# Mutations in an antibody Fv against ribonuclease VapC

The site on ribonuclease VapC from the Terrabacteria group poses a mixed chemical problem. Its helices set leucines beside acidic and amide side chains, and its loops contain glycines that offer only backbone. A binder must cover nonpolar surface while compensating polar groups for the water they lose.

Target sequence: MTVLDAYAVLALLKGEPAAEPVAQLLGDDPNVFLTPLGVAEVLDHLVRIEKATDEEAALDLAQLGLADPPALDETVATRAGLLRARHYHRTRRAVSLADCVVAVVARSAKTAVATSDPHLLELCHDEGIDVIVLPDSTGRIWSPPR

Starting Fv: VH: QVQLQESGPGLVKPSETLSLTCTVSGFDISKIVAHWVRQAPGKGLEWLGVIDGAGLTYYNTPFTSRLTISVDTSKNQFSLKLSSVTAADTAVYYCARDNAGTLDHWGQGTLVTVSS VL: EIVLTQSPDFQSVTPKEKVTITCRASQSVQGFLHWYQQKPDQSPKLLIKHVSLLESGIPSRFSGSGSGTDFTLTINSLEAEDAATYYCQQSYSRLWTFGQGTKLEIK

Predicted structure:
């Protein structure tokens, strides 16, 4: 199983450097999913930034064939909030609550996080959460500290 | 393990409505994104449109006034209706499942002949 | 509408030869280019997805390459069972399109 962050899904939909490795993940693993907050972030971006209609954005997401996400319940929300409190810094580790939900869900499901966000990657590294490192918008691959 | 099968009448008169169904088995139809594609005899593939399990659709531009694609989740079926048909609508009609922009499972297709 | 133009329309080929088929898009499709094989009297079959990724169960003699507007399907050592019509398809636009097809026949 693999959880994508919203940026990874948007990279696929927009044809950015991470599109090919994300397409590979979708082809290789029947259990790739996006969290409920990730769904919300993708849809907001597609409608507000890319100017899709609501129906077009919903179809774009549906065509990815993602597995059903785990529910965002109070247990997940509590863990995500406390995880962000431990890691957040406005410049050195600018992880969102949505990023922290991704990390919490990945830990609970014993699955990897696929992302190009260096802040989320650093958080996952420090927390012992498995990652699949995706290229960022310039094609660069993050490396863990030595 | 996903299976799709098209069915409907093989002969339709000009000016009438062509009506087909696509029966889905082996997967939850509410999670299927399905496409309709047709192929005139000896010709290439022509994309008609897409539908998801919630009934959201998007149609190929030439067909927007004549084409209706729908879903009935209680019957595990997608449906296609094409109104005002002519001989140019004679084709094999396929339904197929979308997976990340590809059609990875296809029905066997059903030939529809438009003839008086 | 994004037009996909395949070349050649038809090719008569000898077994064990290398065969290439091209697909040119009227505008960039950013790697959302896929290939299908259709044998006579059969439904199309997904062959290659996202330019270069082989669908499960497809022999390794098939490969795909390209980017942007120019894409190639290669069969490195043609077998008799590869006689078919091949189509490219783009999913970059919500208006999906197929190439016109390339028919391969065995000499």
């Amino acid at each position: 199983m693999t959880v994508l962050d919203a940026y990874a899904v948007l990279a696929l939909l927009k044809g950015e450097p991470a599109a090919e490795p994300v397409a590979q993940l979708l082809g290789d693993d029947p259990n790739v999913f996006l969290t409920p907050l990730g769904v919300a972030e993708v849809l907001d971006h597609l409608v507000r930034i890319e100017k899709a209609t609501d129906e077009e954005a919903a179809l774009d997401l549906a065509q990815l064939g993602l597995a059903d996400p785990p529910a965002l319940d109070e247990t997940v929300a509590t863990r995500a909030g406390l995880l962000r409190a431990r890691h957040y810094h406005r410049t050195r580790r600018a992880v969102s609550l949505a990023d922290c939900v991704v990390a919490v869900v990945a830990r609970s499901a014993k699955t990897a996080v696929a992302t190009s966000d260096p802040h989320l990657l650093e958080l996952c590294h420090d927390e012992g959460i498995d990652v699949i490192v995706l290229p960022d918008s310039t094609g660069r691959i993050w490396s863990p500290p030595r | 393990q996903v299976q799709l099968q098209e069915s409907g009448p093989g002969l339709v008169k000009p000016s009438e409505t062509l009506s087909l169904t696509c029966t889905v088995s082996g997967f939850d139809i509410s999670k299927i994104v399905a496409h309709w594609v047709r192929q005139a005899p000896g010709k290439g593939l022509e994309w008609l449109g897409v539908i998801d399990g919630a009934g959201l659709t998007y149609y190929n531009t030439p067909f927007t006034s004549r084409l209706t694609i729908s879903v009935d989740t209680s019957k595990n079926q997608f449906s296609l209706k094409l109104s005002s048909v002519t001989a140019a609508d004679t084709a094999v009609y396929y339904c197929a499942r979308d997976n990340a922009g590809t059609l990875d499972h296809w029905g066997q297709g059903t030939l529809v002949t438009v003839s008086s | 509408e994004i037009v996909l133009t395949q070349s050649p329309d038809f090719q008569s080929v000898t077994p064990k030869e290398k065969v290439t088929i091209t697909c040119r898009a009227s505008q960039s499709v950013q790697g959302f280019l896929h290939w299908y094989q259709q044998k006579p009297d059969q439904s199309p079959k997904l062959l290659i997805k996202h330019v270069s990724l082989l669908e499960s169960g497809i022999p390794s003699r098939f490969s795909g390459s390209g980017s942007g507007t120019d894409f190639t399907l290669t069969i490195n050592s043609l077998e008799a069972e590869d006689a078919a019509t091949y189509y490219c398809q783009q999913s970059y636009s919500r208006l999906w399109t197929f190439g016109q097809g390339t028919k391969l026949e065995i000499k």

All structures and binding effects described here are computed predictions, not measurements. Numbering is sequential along each chain, and binder residues are marked VH or VL. Each trial is compared with the parent, the best design up to that point.

## Trial 1: VH V50K

The VH V50K variant shows poorer predicted binding. In CDR-H2, VH V50 only grazes target L59 and Q63, and with lysine the complex has no reliable pose. A long, charged side chain may be hard to accommodate there, and valine stays.

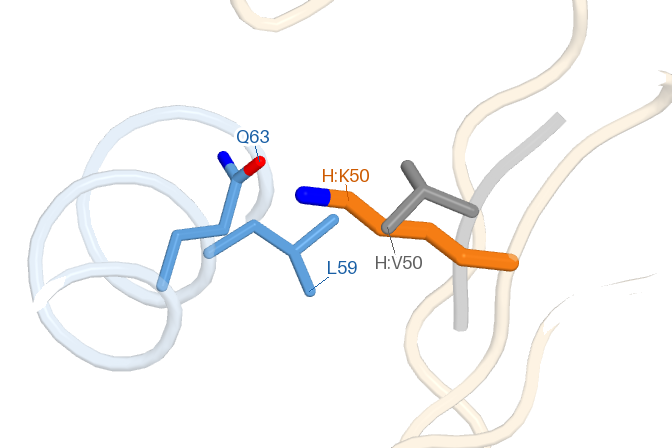
VH V50K beside target L59 and Q63, with the old side chain gray, the new one orange and target residues blue. Throughout, dashed lines are the polar contacts of just the one model drawn; the text goes by what most predictions agree on, which may be fewer bonds.

## Trial 2: VH K31Y

With VH K31Y, predicted affinity for the target worsens. VH K31 in CDR-H1 lies against target D68 and forms a salt bridge with it, whereas the tyrosine variant cannot be placed with confidence. Loss of the charge pair is a likely cause, and lysine is retained.

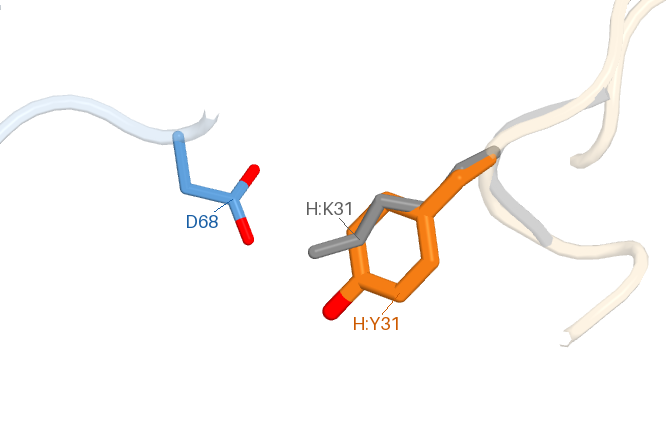
VH K31Y near target D68, with the variant laid onto the parent's pose.

## Trial 3: VH D98S

Variant VH D98S is predicted to be affinity-lowering. VH D98 in CDR-H3 both rests against target Q63 and hydrogen-bonds to it, while serine leaves the binding mode uncertain. Serine may be too short to support this glutamine. The parent is unchanged.

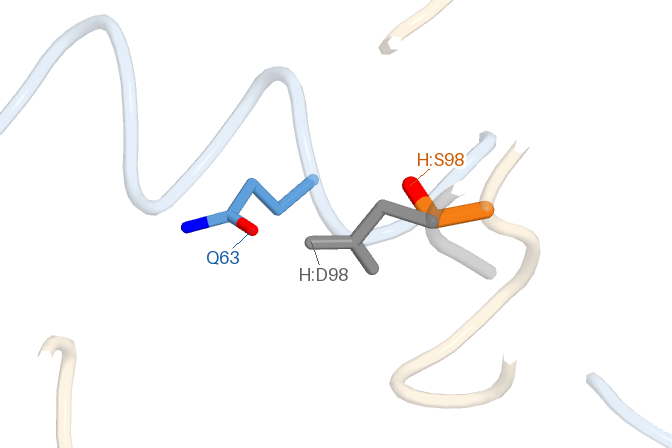
VH D98S with target Q63.

## Trial 4: VH N99H

The VH N99H variant shows better modelled binding. The CDR-H3 asparagine merely brushes target Q63 and L64, but histidine sits against target G65. VL L53 also gains contact with target G27 and D28. The ring plausibly covers more surface than the amide, and the mutation is carried forward.

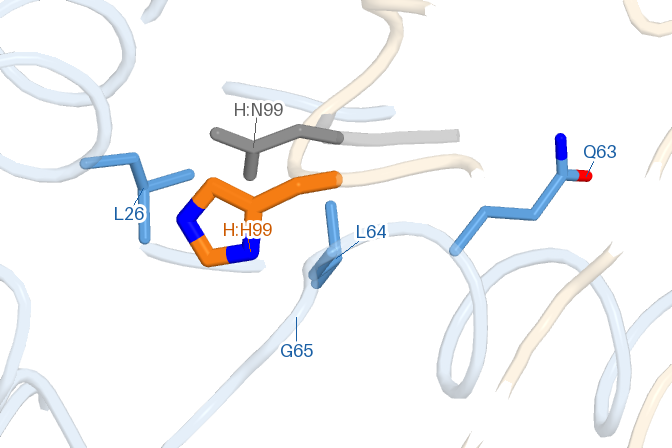
VH N99H among target L26, Q63, L64 and G65.

## Trial 5: VH Y58R

With VH Y58R, computed affinity improves. The CDR-H2 tyrosine scarcely reaches target E56 and L59, whereas arginine lies along L59 and forms a salt bridge with target D60. A nonpolar stem ending in a positive charge appears to suit these neighbours. Elsewhere, VH H99 gains a hydrogen bond to the target L26 backbone, and VL L53 loses contact with target G27 and D28. This variant becomes the parent.

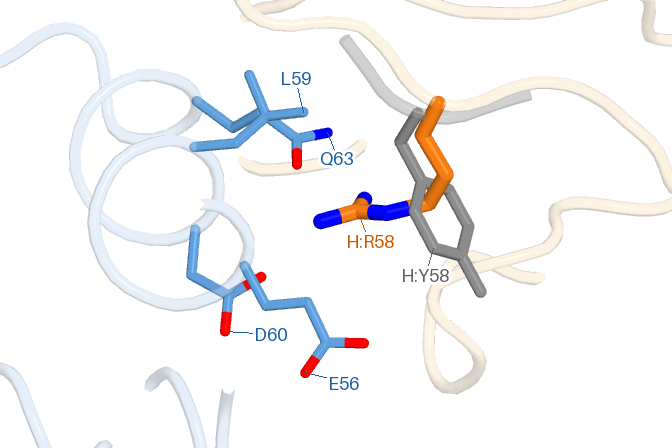
VH Y58R with target E56, L59, D60 and Q63.

## Trial 6: VH H99F + VL F32N

Variant VH H99F + VL F32N is predicted to be strongly affinity-enhancing. At VH 99, a hydrogen bond to the target L26 backbone gives way to phenylalanine packing against that leucine. CDR-L1 makes the opposite exchange: VL F32 covers target L12 and G15, while asparagine hydrogen-bonds to the target L13 backbone. VL G31 also gains a backbone hydrogen bond with target G15, and VL L53 meets target E20.

The smaller asparagine may let CDR-L1 approach the target backbone, but neither mutation is tested alone, so the gain belongs to the pair. Both are kept.

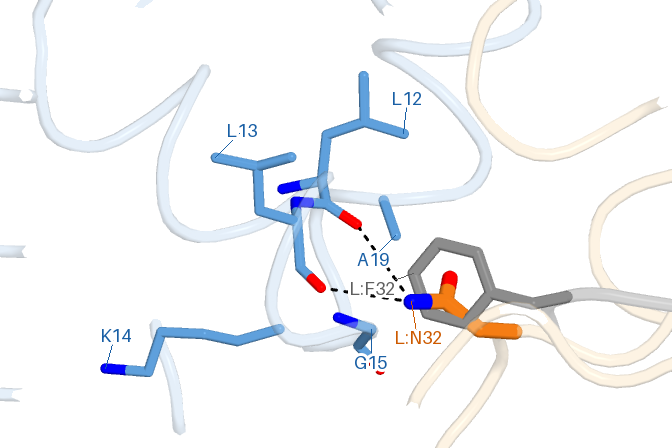
VL F32N with target L12, L13, K14, G15 and A19.

## Trial 7: VL W96L

The VL W96L variant shows weaker predicted binding. Neither residue at this CDR-L3 position makes persistent target contact, yet VH R58 loses its packing against target L59. Tryptophan may brace the binding surface from within the Fv, and it remains in place.

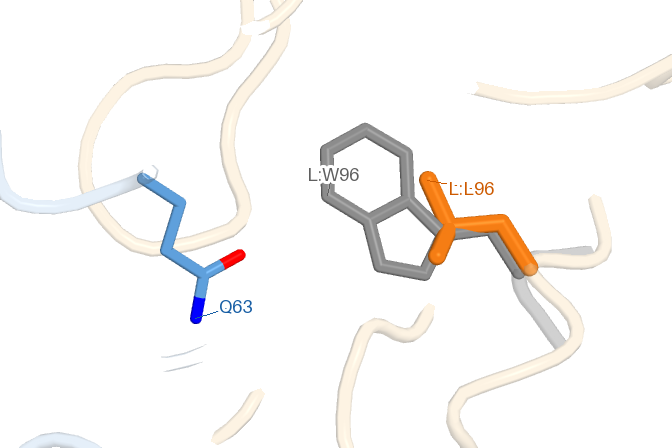
VL W96L with target Q63.

## Trial 8: VH A100K

With VH A100K, predicted affinity falls sharply. Lysine preserves this CDR-H3 position's backbone hydrogen bond with target Q63, contacts target L26, and hydrogen-bonds to the backbones of target L26 and D29. VH R58 also gains a bond to the target E56 backbone.

However, VH F99 loses contact with target L26, and VL G31 and N32 lose their bonds to target G15 and L13. Lysine seems to displace interactions worth more than those it adds. Alanine stays.

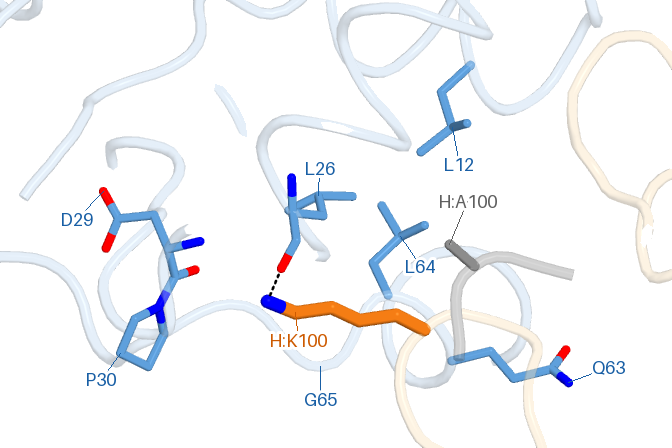
VH A100K among target L12, L26, D29, P30, Q63, L64 and G65.

## Trial 9: VH V33M + VL H50K

Variant VH V33M + VL H50K is modelled as strongly affinity-lowering. In the parent, VH V33 of CDR-H1 nestles against target L59, A62 and Q63, and VL H50 of CDR-L2 contacts target A23. The variant yields no dependable pose. Longer side chains may fit poorly against these helices, although the two effects cannot be separated. Neither mutation is kept.

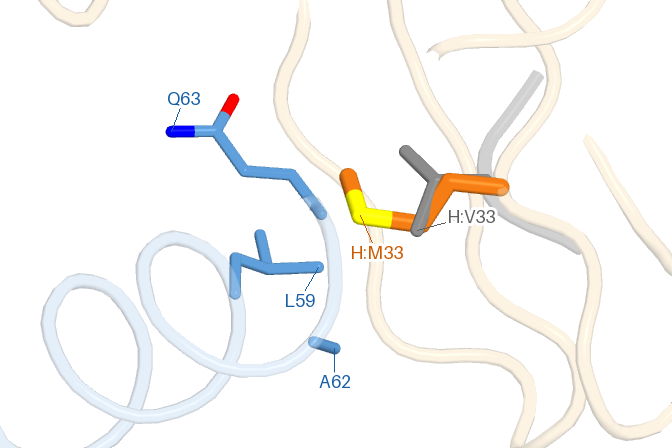
VH V33M with target L59, A62 and Q63.

## Trial 10: VH G101L

The VH G101L variant shows better predicted binding. The CDR-H3 glycine has no stable target contact, while leucine reaches target L13, Q63 and L64, probably filling a largely nonpolar gap. VH R58 adds a hydrogen bond to the target E56 backbone, and VH F99 gains contact with target G65. The mutation enters the parent.

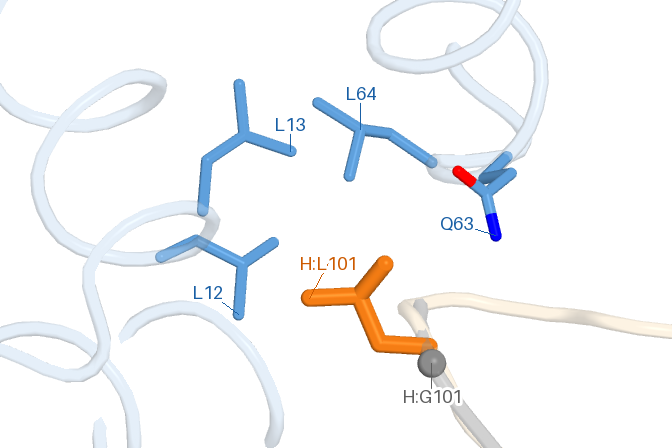
VH G101L with target L12, L13, Q63 and L64.

## Trial 11: VH V33I + VL Q30H

With VH V33I + VL Q30H, expected affinity worsens. Isoleucine meets target A62 and Q63 as valine does, and histidine in CDR-L1 retains glutamine's contact with target G15. These contacts do not explain the decline or assign it to either mutation. Both are dropped.

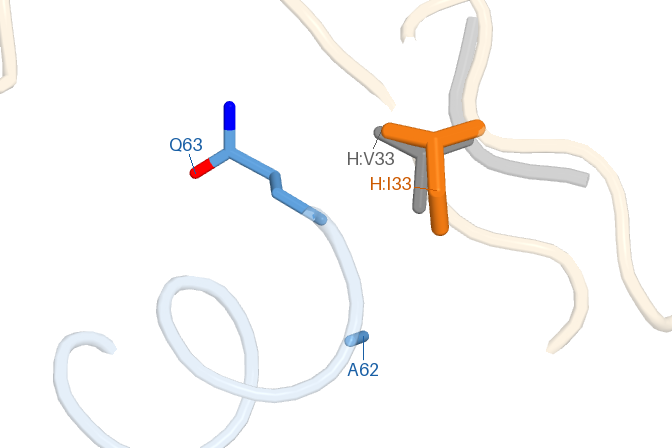
VH V33I beside target A62 and Q63.

## Trial 12: VL G31Y

Variant VL G31Y is predicted to be roughly affinity-preserving. Tyrosine keeps the CDR-L1 backbone hydrogen bond with target G15 and lies across target G15, E16 and P17. VL N32 additionally contacts target G15 and bonds to the target L12 backbone. The extra contacts bring no clear benefit, so glycine stays.

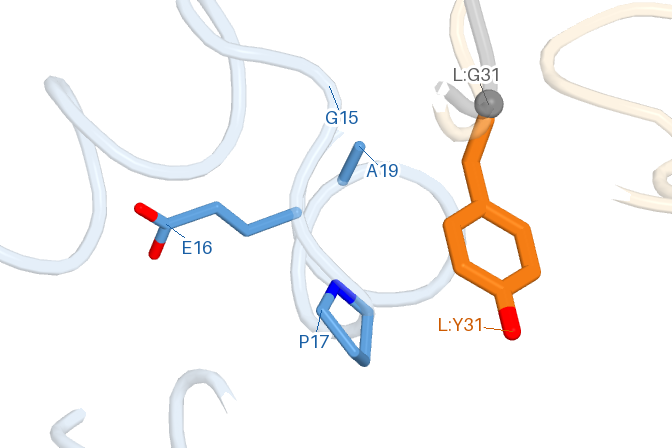
VL G31Y with target G15, E16, P17 and A19.

## Trial 13: VH S30N + VH D52N

The VH S30N + VH D52N variant shows essentially unchanged predicted binding. VH 30 in CDR-H1 has no lasting target contact with either side chain, and VH 52 in CDR-H2 rests against target L59 as acid or amide. Its charge thus appears dispensable. The parent stands.

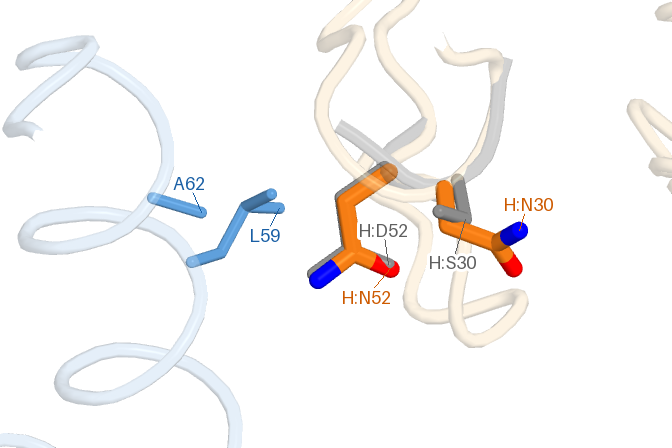
VH S30N + VH D52N with target L59 and A62.

## Trial 14: VL Q30S

With VL Q30S, computed affinity is about level. Serine retains glutamine's contact with target G15 and adds hydrogen bonds to the backbones of target K14 and G15. These may do little more than replace bonds to water. The mutation is not adopted.

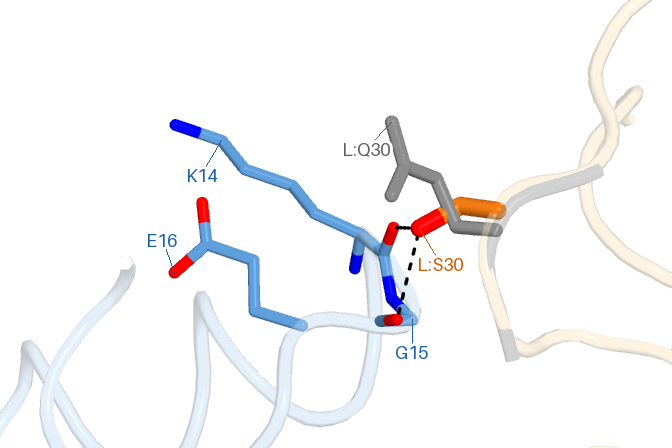
VL Q30S beside target K14, G15 and E16.

## Trial 15: VH D52S

Variant VH D52S is modelled as broadly affinity-preserving. Aspartate lies against target L59, whereas serine only skims L59 and A62. VH L56 gains contact with target L59, which may compensate. The parent keeps aspartate.

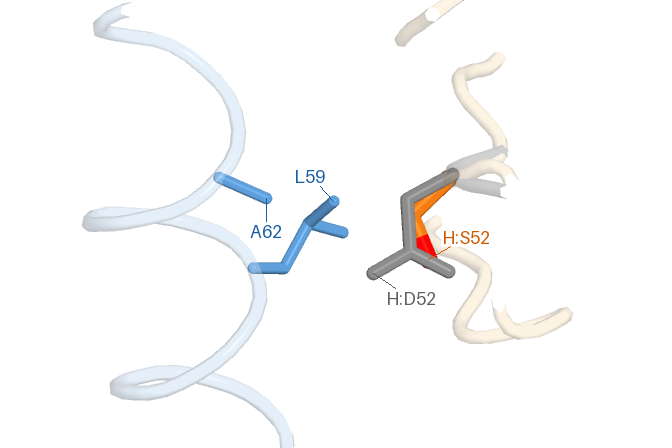
VH D52S with target L59 and A62.

## Trial 16: VH D98N

The VH D98N variant shows about the same predicted binding. Asparagine stays against target Q63 but loses aspartate's hydrogen bond, while backbone bonds form between VH A100 and target L64 and between VH L101 and target Q63. Together with the serine result in an earlier parent, this suggests that size matters more than charge at VH 98. The parent is retained.

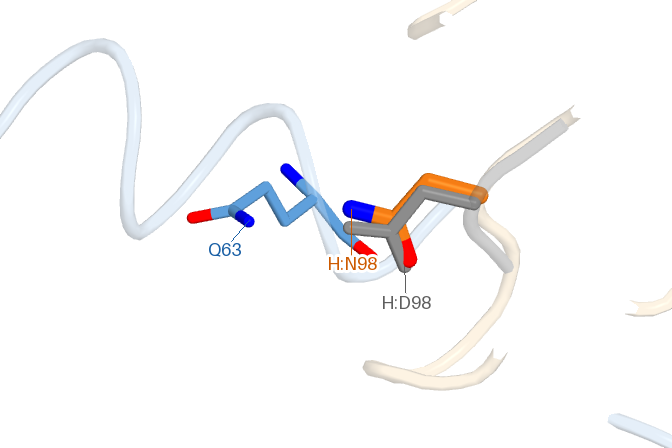
VH D98N with target Q63.

## The final design and what the site favors

The best design is the variant from trial 10, which carries VH Y58R + VH N99F + VH G101L + VL F32N relative to the start. It is predicted to bind far better than the starting Fv, with a confidently modelled interface.

Final Fv: VH: QVQLQESGPGLVKPSETLSLTCTVSGFDISKIVAHWVRQAPGKGLEWLGVIDGAGLTRYNTPFTSRLTISVDTSKNQFSLKLSSVTAADTAVYYCARDFALTLDHWGQGTLVTVSS VL: EIVLTQSPDFQSVTPKEKVTITCRASQSVQGNLHWYQQKPDQSPKLLIKHVSLLESGIPSRFSGSGSGTDFTLTINSLEAEDAATYYCQQSYSRLWTFGQGTKLEIK

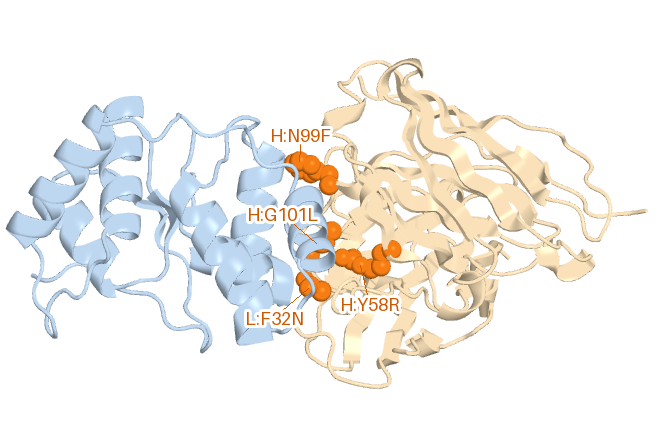
The final complex, with the target pale blue, the binder pale orange and side chains that differ from the start as orange spheres.

The predictions favor a CDR-H3 that combines nonpolar bulk with a close fit around target Q63. VH F99 covers target L26 and G65, and VH L101 meets target L13 and L64. Beside them, aspartate or asparagine suits VH 98, and the small VH A100 bonds to the target Q63 backbone.

Positive side chains are favored opposite the acids of this helix and its following loop: VH K31 at target D68, VH R58 at target D60, and the untested VL R94 at target E56 and D60. CDR-L1 engages the target backbone, with VL N32 bonding to L13 and VL G31 to G15, although asparagine's benefit is seen only alongside VH F99. CDR-L2 rests against target E20, A23 and Q24.

The predictions disfavor lysine at VH 50 or VH 100, tyrosine at VH 31, serine at VH 98 and leucine in place of VL W96. Both paired mutations that enlarge VH V33 also fare worse. VH 52 and VL 31 tolerate the substitutions tried. Added contacts alone do not ensure better predicted binding, especially when they displace the CDR-H3 packing and the hydrogen bonds between CDR-L1 and the target backbone.